The target is a bacterial CN hydrolase domain-containing protein.

Target sequence: MVGPDGQPVASYDKLQPFTFGGEADHYTAGCETVLFDWQGLRVAPLICYDLRFPELFRAATRRGAQAFVVIANWPTPRVAHWNTLLAARAIENQAYVVGVNRTGSEPKLDYPGESQILDPQGNQLACAGPGEGILRADIALDPLLQYRANFPALPDMRPDFFPDPT

Starting minibinder sequence: MTLRFRYNFNSGFSSSRQRIVFAPREDDGEPYLVLVQRFGDDDDDDDEDFINRVEEGDDDLDYIRVILSPS

Every structure and outcome here comes from computation, and none has been measured in the laboratory.

## Candidate 1

What does Y32W/L35W do in the binder's third strand?

The calculation strongly disfavors it and finds no reliable binding arrangement. Binder Tyr32 only grazes target Trp38, while binder Leu35 rests on target Val69. Tryptophan may be too bulky here, though neither mutation is tested alone.

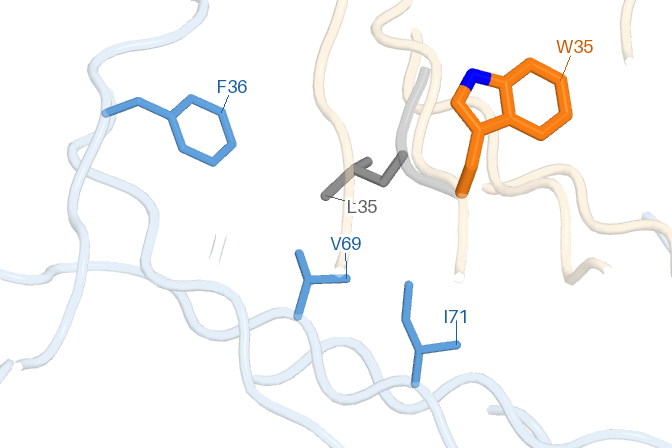
L35W overlaid on the earlier pose, with the old side chain gray, the new one orange, and target Phe36, Val69 and Ile71 blue. Throughout, dashed lines are the polar contacts of just the one model drawn; some don't hold up in repeat predictions, and the text doesn't count them.

## Candidate 2

How does F22Y/P24E fare in the second strand?

It is favored and becomes the working design. Binder Tyr22 keeps phenylalanine's backbone hydrogen bond to target Ala10 and its packing against Ser11, Val34 and Phe36. Binder Glu24 reaches target Gln7 and Trp38, where proline has no steady contact. That reach may help, but the credit belongs to the pair.

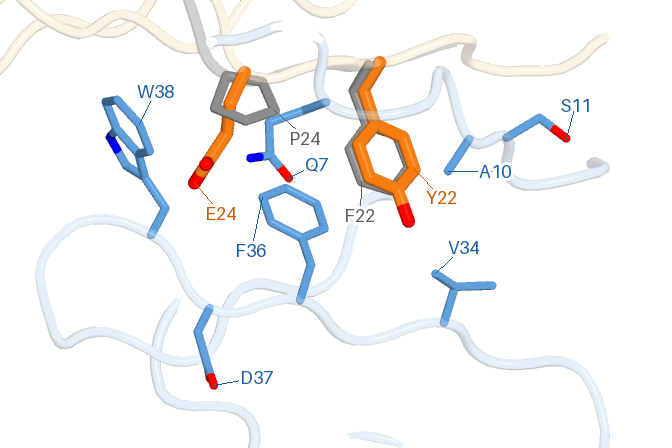
F22Y/P24E beside target Gln7, Ala10, Phe36 and Trp38.

## Candidate 3

What happens when Y22W/E24P enlarges the ring and restores proline?

The pair is disfavored. Binder Trp22 trades target Ser11 and Val34 for Trp38, and binder Pro24 meets target Met1, Gly3 and Val9 instead of Gln7 and Trp38. Binder Leu3 also loses packing, suggesting that the fit shifts more widely.

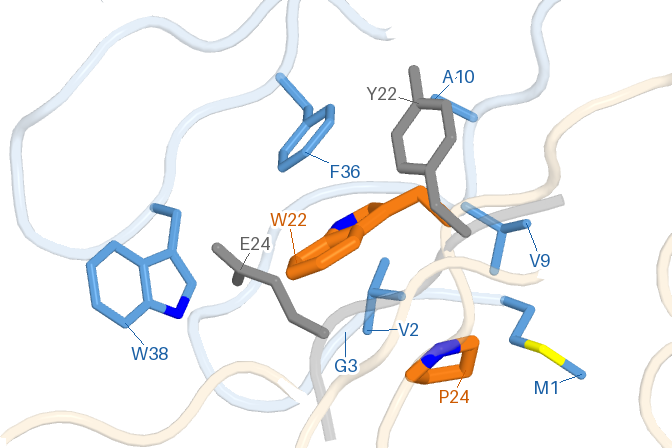
Y22W/E24P near target Val9, Ala10, Phe36 and Trp38.

## Candidate 4

How does the first strand respond to F5N?

This mutation is heavily disfavored, leaving no dependable model of the complex. Binder Phe5 lies against target residues including Val100, Ala128 and Leu135, and pairs its backbone with Gly133. Small, polar asparagine probably cannot replace that hydrophobic packing.

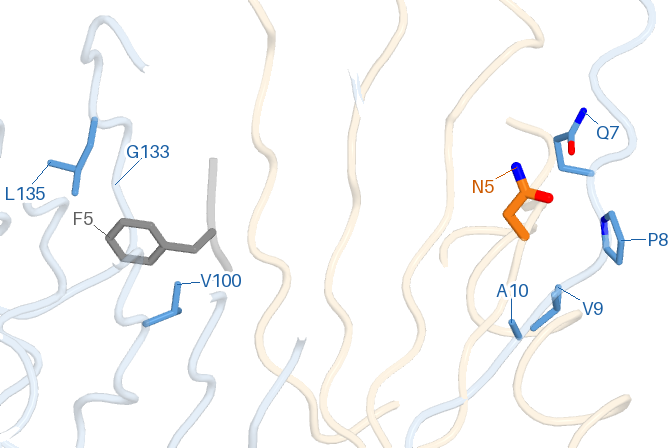
F5N overlaid on the earlier pose, with target Val100, Gly133 and Leu135.

## Candidate 5

What comes of L33Y in the third strand?

The calculation favors it, and it joins F22Y/P24E in the working design. Like leucine, binder Tyr33 touches target Phe36 and Trp38, and its ring plausibly suits these aromatic neighbors better. Binder Met1 also gains contact with target Trp38 and Ile117.

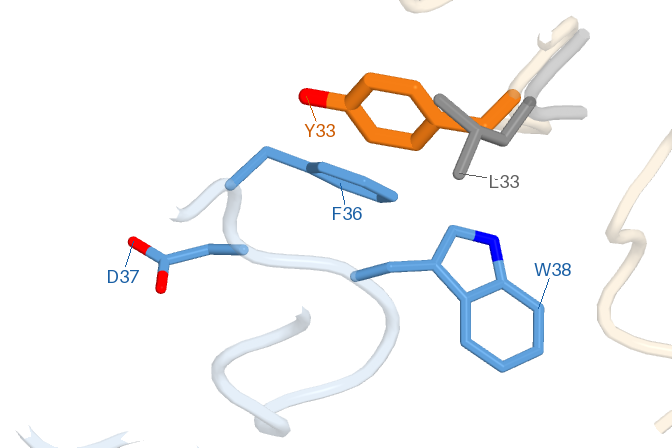
L33Y beside target Phe36, Asp37 and Trp38.

## Candidate 6

Where does S16A/Y33D stand?

It is disfavored. Binder loop position 16 has no steady target contact with either side chain. Binder Asp33 keeps target Trp38 but loses Phe36, so a short, charged group on this aromatic patch is the likelier cause.

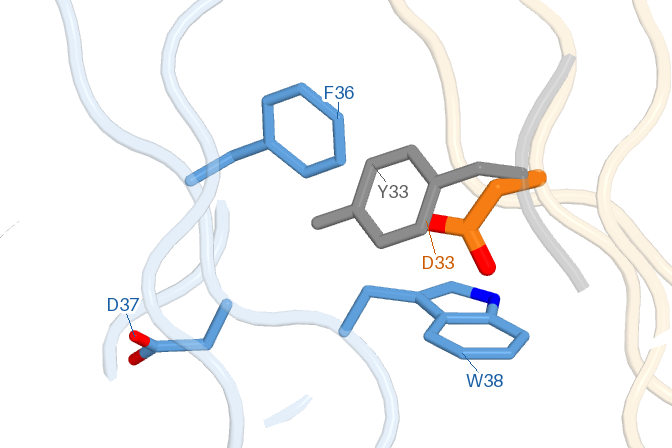
Y33D beside target Phe36, Asp37 and Trp38.

## Candidate 7

What follows from Y7T/S69A, in the first and fourth strands?

The calculation is essentially indifferent, so the working design stays. Binder Tyr7 hydrogen-bonds to the backbone of target Asn101. Threonine bonds to target Thr103 instead and still touches Arg102, perhaps an even exchange. Binder position 69 only brushes target Trp38 either way.

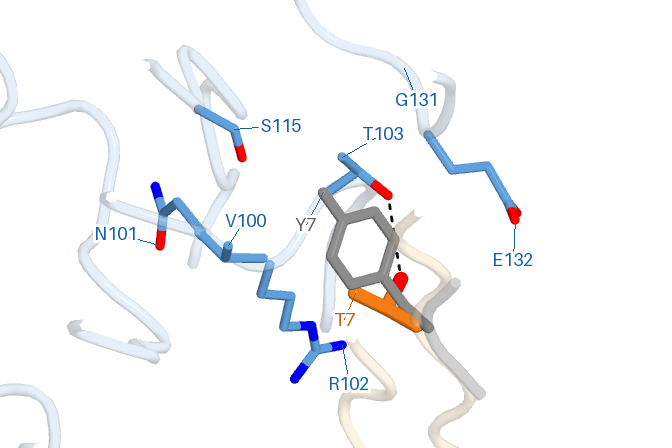
Y7T near target Asn101, Arg102 and Thr103.

## Candidate 8

How does Y7K/Q18N compare?

It is strongly disfavored. Binder Lys7 loses tyrosine's hydrogen bond and scarcely reaches the target loop, possibly repelled by Arg102 there. In the second strand, binder Asn18 preserves the backbone bond to target Lys14, while binder Phe5 loses its bond to target Gly133. Lysine looks more suspect but is not isolated.

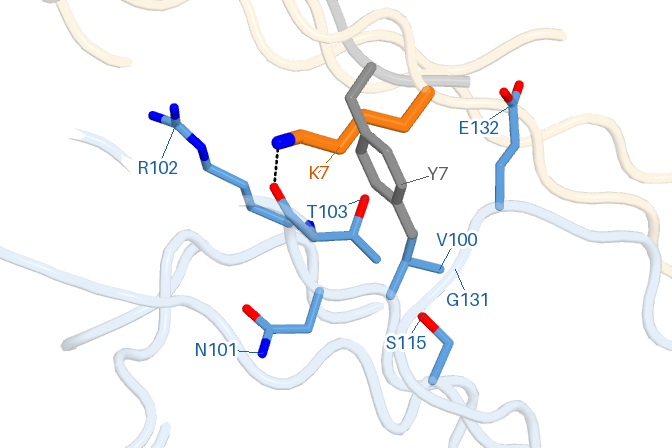
Y7K near target Asn101, Arg102 and Glu132.

## Candidate 9

What is the effect of Y22F/P70A?

The pair is neither favored nor disfavored, and is not kept. Binder Phe22 retains tyrosine's contacts and adds target Pro45, while Ala70, near the binder's end, loosens its contact with target Gln39. The hydroxyl at position 22 seems dispensable, unless the mutations offset each other.

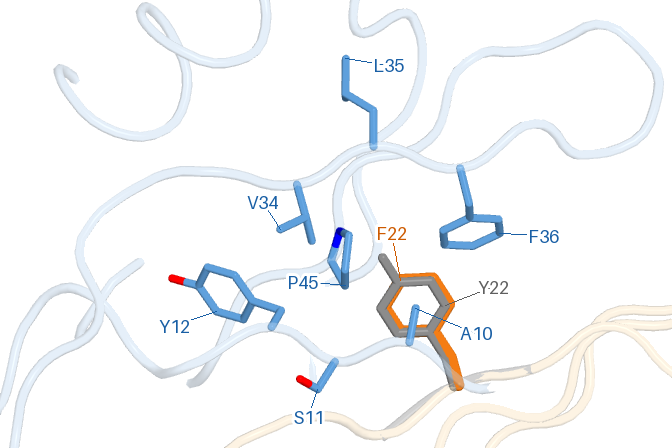
Y22F among target Ala10, Val34, Phe36 and Pro45.

## Candidate 10

What does L35I do in the third strand?

The calculation disfavors it. Binder Ile35 keeps target Phe36 and adds Ile71, but binder Ile20 loses that same Ile71, and binder Arg19 loses its salt bridge to target Asp13. Branching nearer the backbone may disturb the neighboring packing.

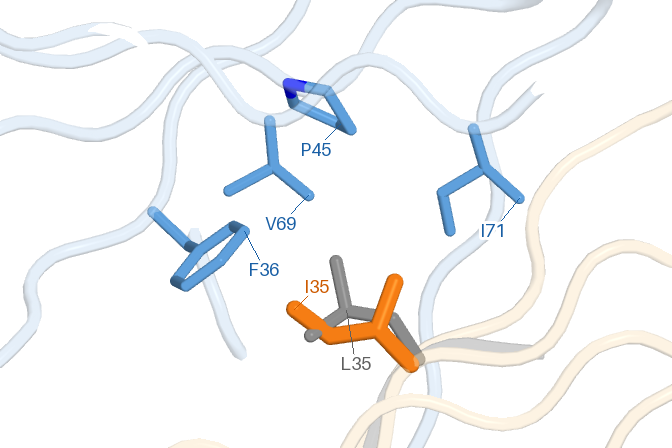
L35I among target Phe36, Pro45, Val69 and Ile71.

## Candidate 11

How does Y7L fare?

It is disfavored by a wide margin. Binder Leu7 touches target Arg102, Thr103 and Glu132, and bonds to Glu132 through its backbone, but the bond to target Asn101 disappears. Tyrosine and threonine both offer this loop a hydroxyl, which may be what leucine lacks.

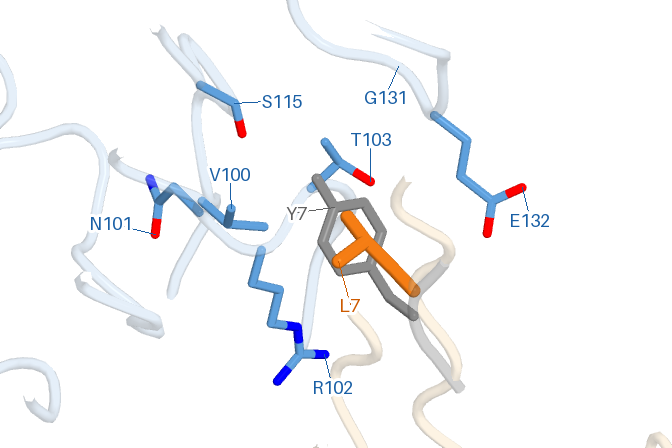
Y7L near target Asn101, Arg102, Thr103 and Glu132.

## Candidate 12

What happens with R25Y in the second strand?

This one is disfavored. Binder Arg25 only skims target Gln7, whereas tyrosine lies against target Gly3 and Pro4. Meanwhile binder Met1 loses target Ile117, and the salt bridge to target Asp13 passes from binder Arg19 to Arg17. These mixed changes do not clearly explain the result.

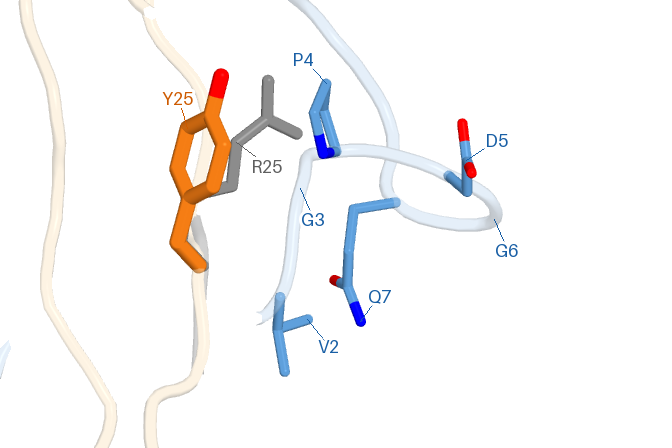
R25Y near target Gly3, Pro4 and Gln7.

## Candidate 13

What results from L3E/E26P, in the first and second strands?

The calculation strongly disfavors the pair and cannot place the binder with confidence. Binder Leu3 nestles among target Val98, Val100, Ile117 and Leu135, where burying a charge is probably costly. Binder Glu26 has no lasting target contact, though proline there could distort the strand.

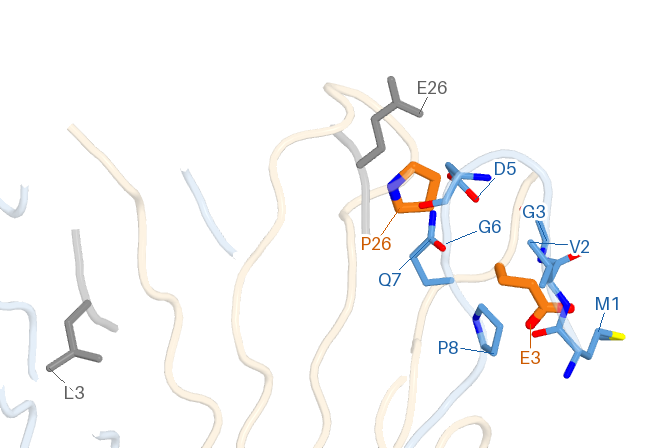
L3E/E26P overlaid on the earlier pose, with target Met1, Asp5 and Gln7.

## Candidate 14

How does the third strand respond to Q37T?

The outcome is about level, and the working design keeps glutamine. Both side chains touch target Ile71, so shortening this polar residue appears to cost little.

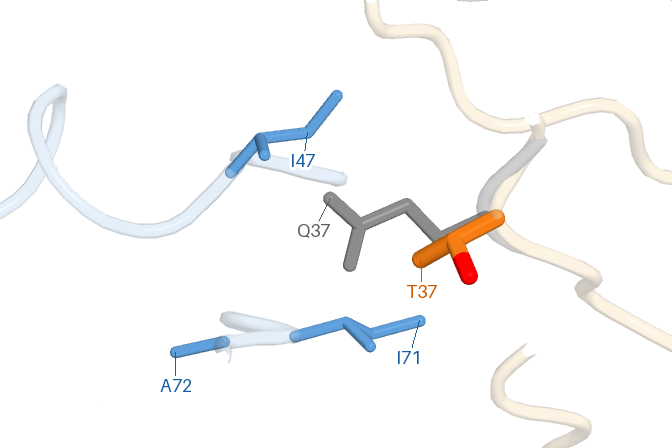
Q37T beside target Ile47, Ile71 and Ala72.

## Candidate 15

Where does M1N/R17K stand?

It is disfavored by the calculation. Binder Asn1 keeps the backbone bond to target Ala137 and adds a hydrogen bond to Ile139, but gives up methionine's packing on target Ile117 and Ile139. In the second strand, binder Lys17 meets target Tyr27 more fully than arginine does. Lost hydrophobic contact is a plausible cause, though neither mutation is isolated.

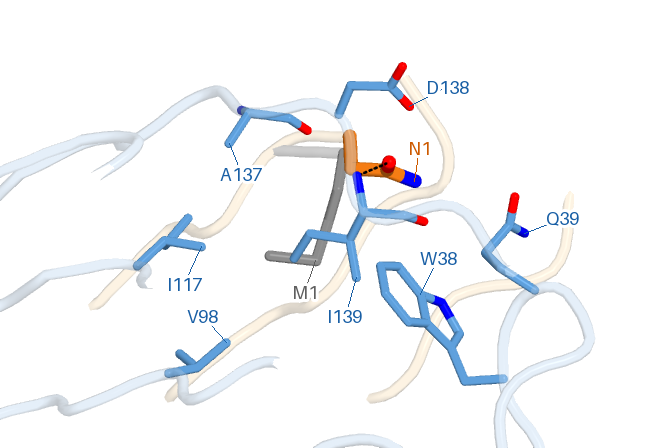
M1N among target Trp38, Ile117, Ala137 and Ile139.

## Candidate 16

What comes of L3W/Y33M?

The pair is heavily disfavored. Binder Met33 still touches target Phe36 and Trp38. Binder Trp3 reaches target Val69 and Ile139 but loses Val100 and the backbone bond to Leu135, and binder Phe5 loses its bond to target Gly133. The large ring may pry the paired strands apart.

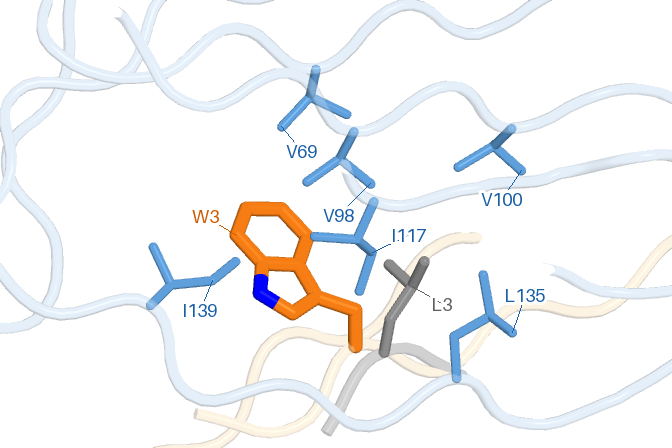
L3W among target Val69, Val98, Ile117 and Leu135.

## Candidate 17

What is the effect of Q37H?

The calculation shows no real preference, so it is not carried forward. Binder His37 adds target Ile47 to the existing Ile71 contact, but a polar ring may gain little on this hydrophobic surface.

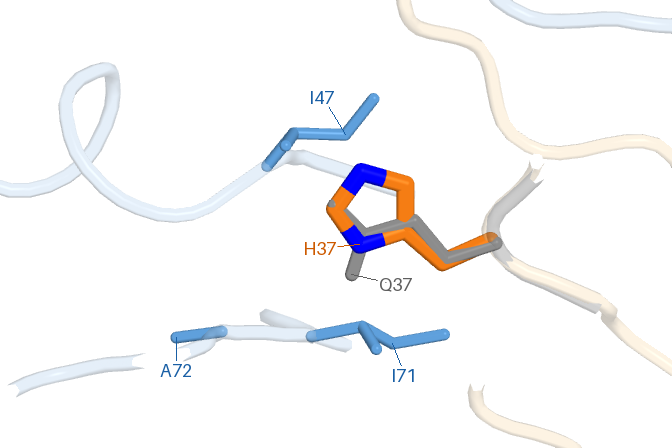
Q37H beside target Ile47, Ile71 and Ala72.

## Candidate 18

How does F5I/Q37L compare?

It is favored, and both mutations enter the working design. Binder Ile5 touches less of the target than phenylalanine, yet keeps target Val100 and the backbone bond to Gly133. Binder Leu37 meets target Ile47 and Ile71, as histidine does, but with a nonpolar side chain that may suit them better. Neither mutation can be credited alone.

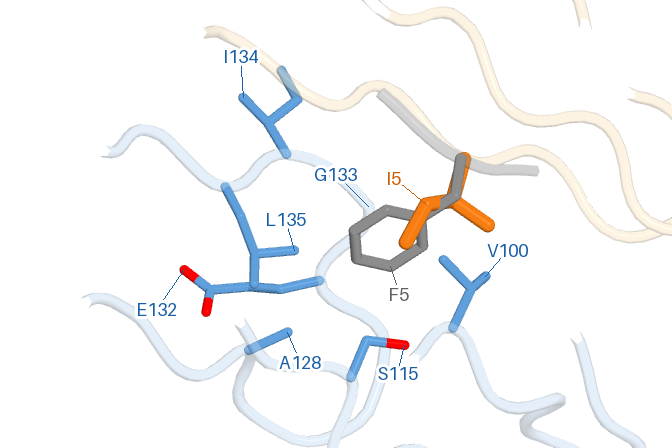
F5I near target Val100, Gly133 and Leu135.

## The resulting design

Candidate 18 is the best overall. It carries F5I/F22Y/P24E/L33Y/Q37L and is strongly favored over the start, with a confidently predicted interface.

Final sequence: MTLRIRYNFNSGFSSSRQRIVYAEREDDGEPYYVLVLRFGDDDDDDDEDFINRVEEGDDDLDYIRVILSPS

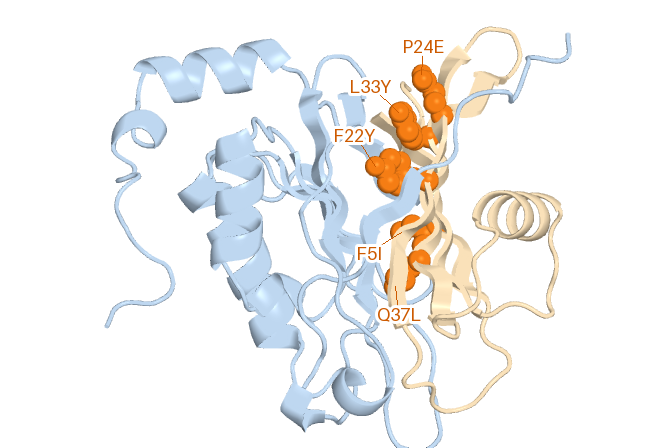
The final complex, with the target pale blue, the binder pale orange, and side chains that differ from the start as orange spheres.

## What this target wants

The predictions favor a binder that pairs backbones with the target along two stretches: binder positions 1, 3 and 5 with target Ala137, Leu135 and Gly133, and binder positions 18, 20 and 22 with target Lys14, Tyr12 and Ala10. Hydrophobic side chains accompany this pairing: methionine at 1, leucine at 3, isoleucine or phenylalanine at 5, and the unvaried isoleucine at 20. Position 22 accepts tyrosine or phenylalanine, with glutamate at 24.

The calculation also prefers a hydrogen-bonding tyrosine or threonine at binder position 7, tyrosine at 33 against target Phe36 and Trp38, and leucine at 35. Binder position 37 is tolerant, with leucine favored alongside isoleucine at 5.

The predictions argue against polar or charged residues at binder positions 1, 3 and 5, aspartate at 33, lysine at 7, and tryptophan at 3, 22 or 35, although most of that evidence comes from paired mutations. F5N, Y7L, R25Y and L35I are each disfavored alone, the last three despite making new contacts.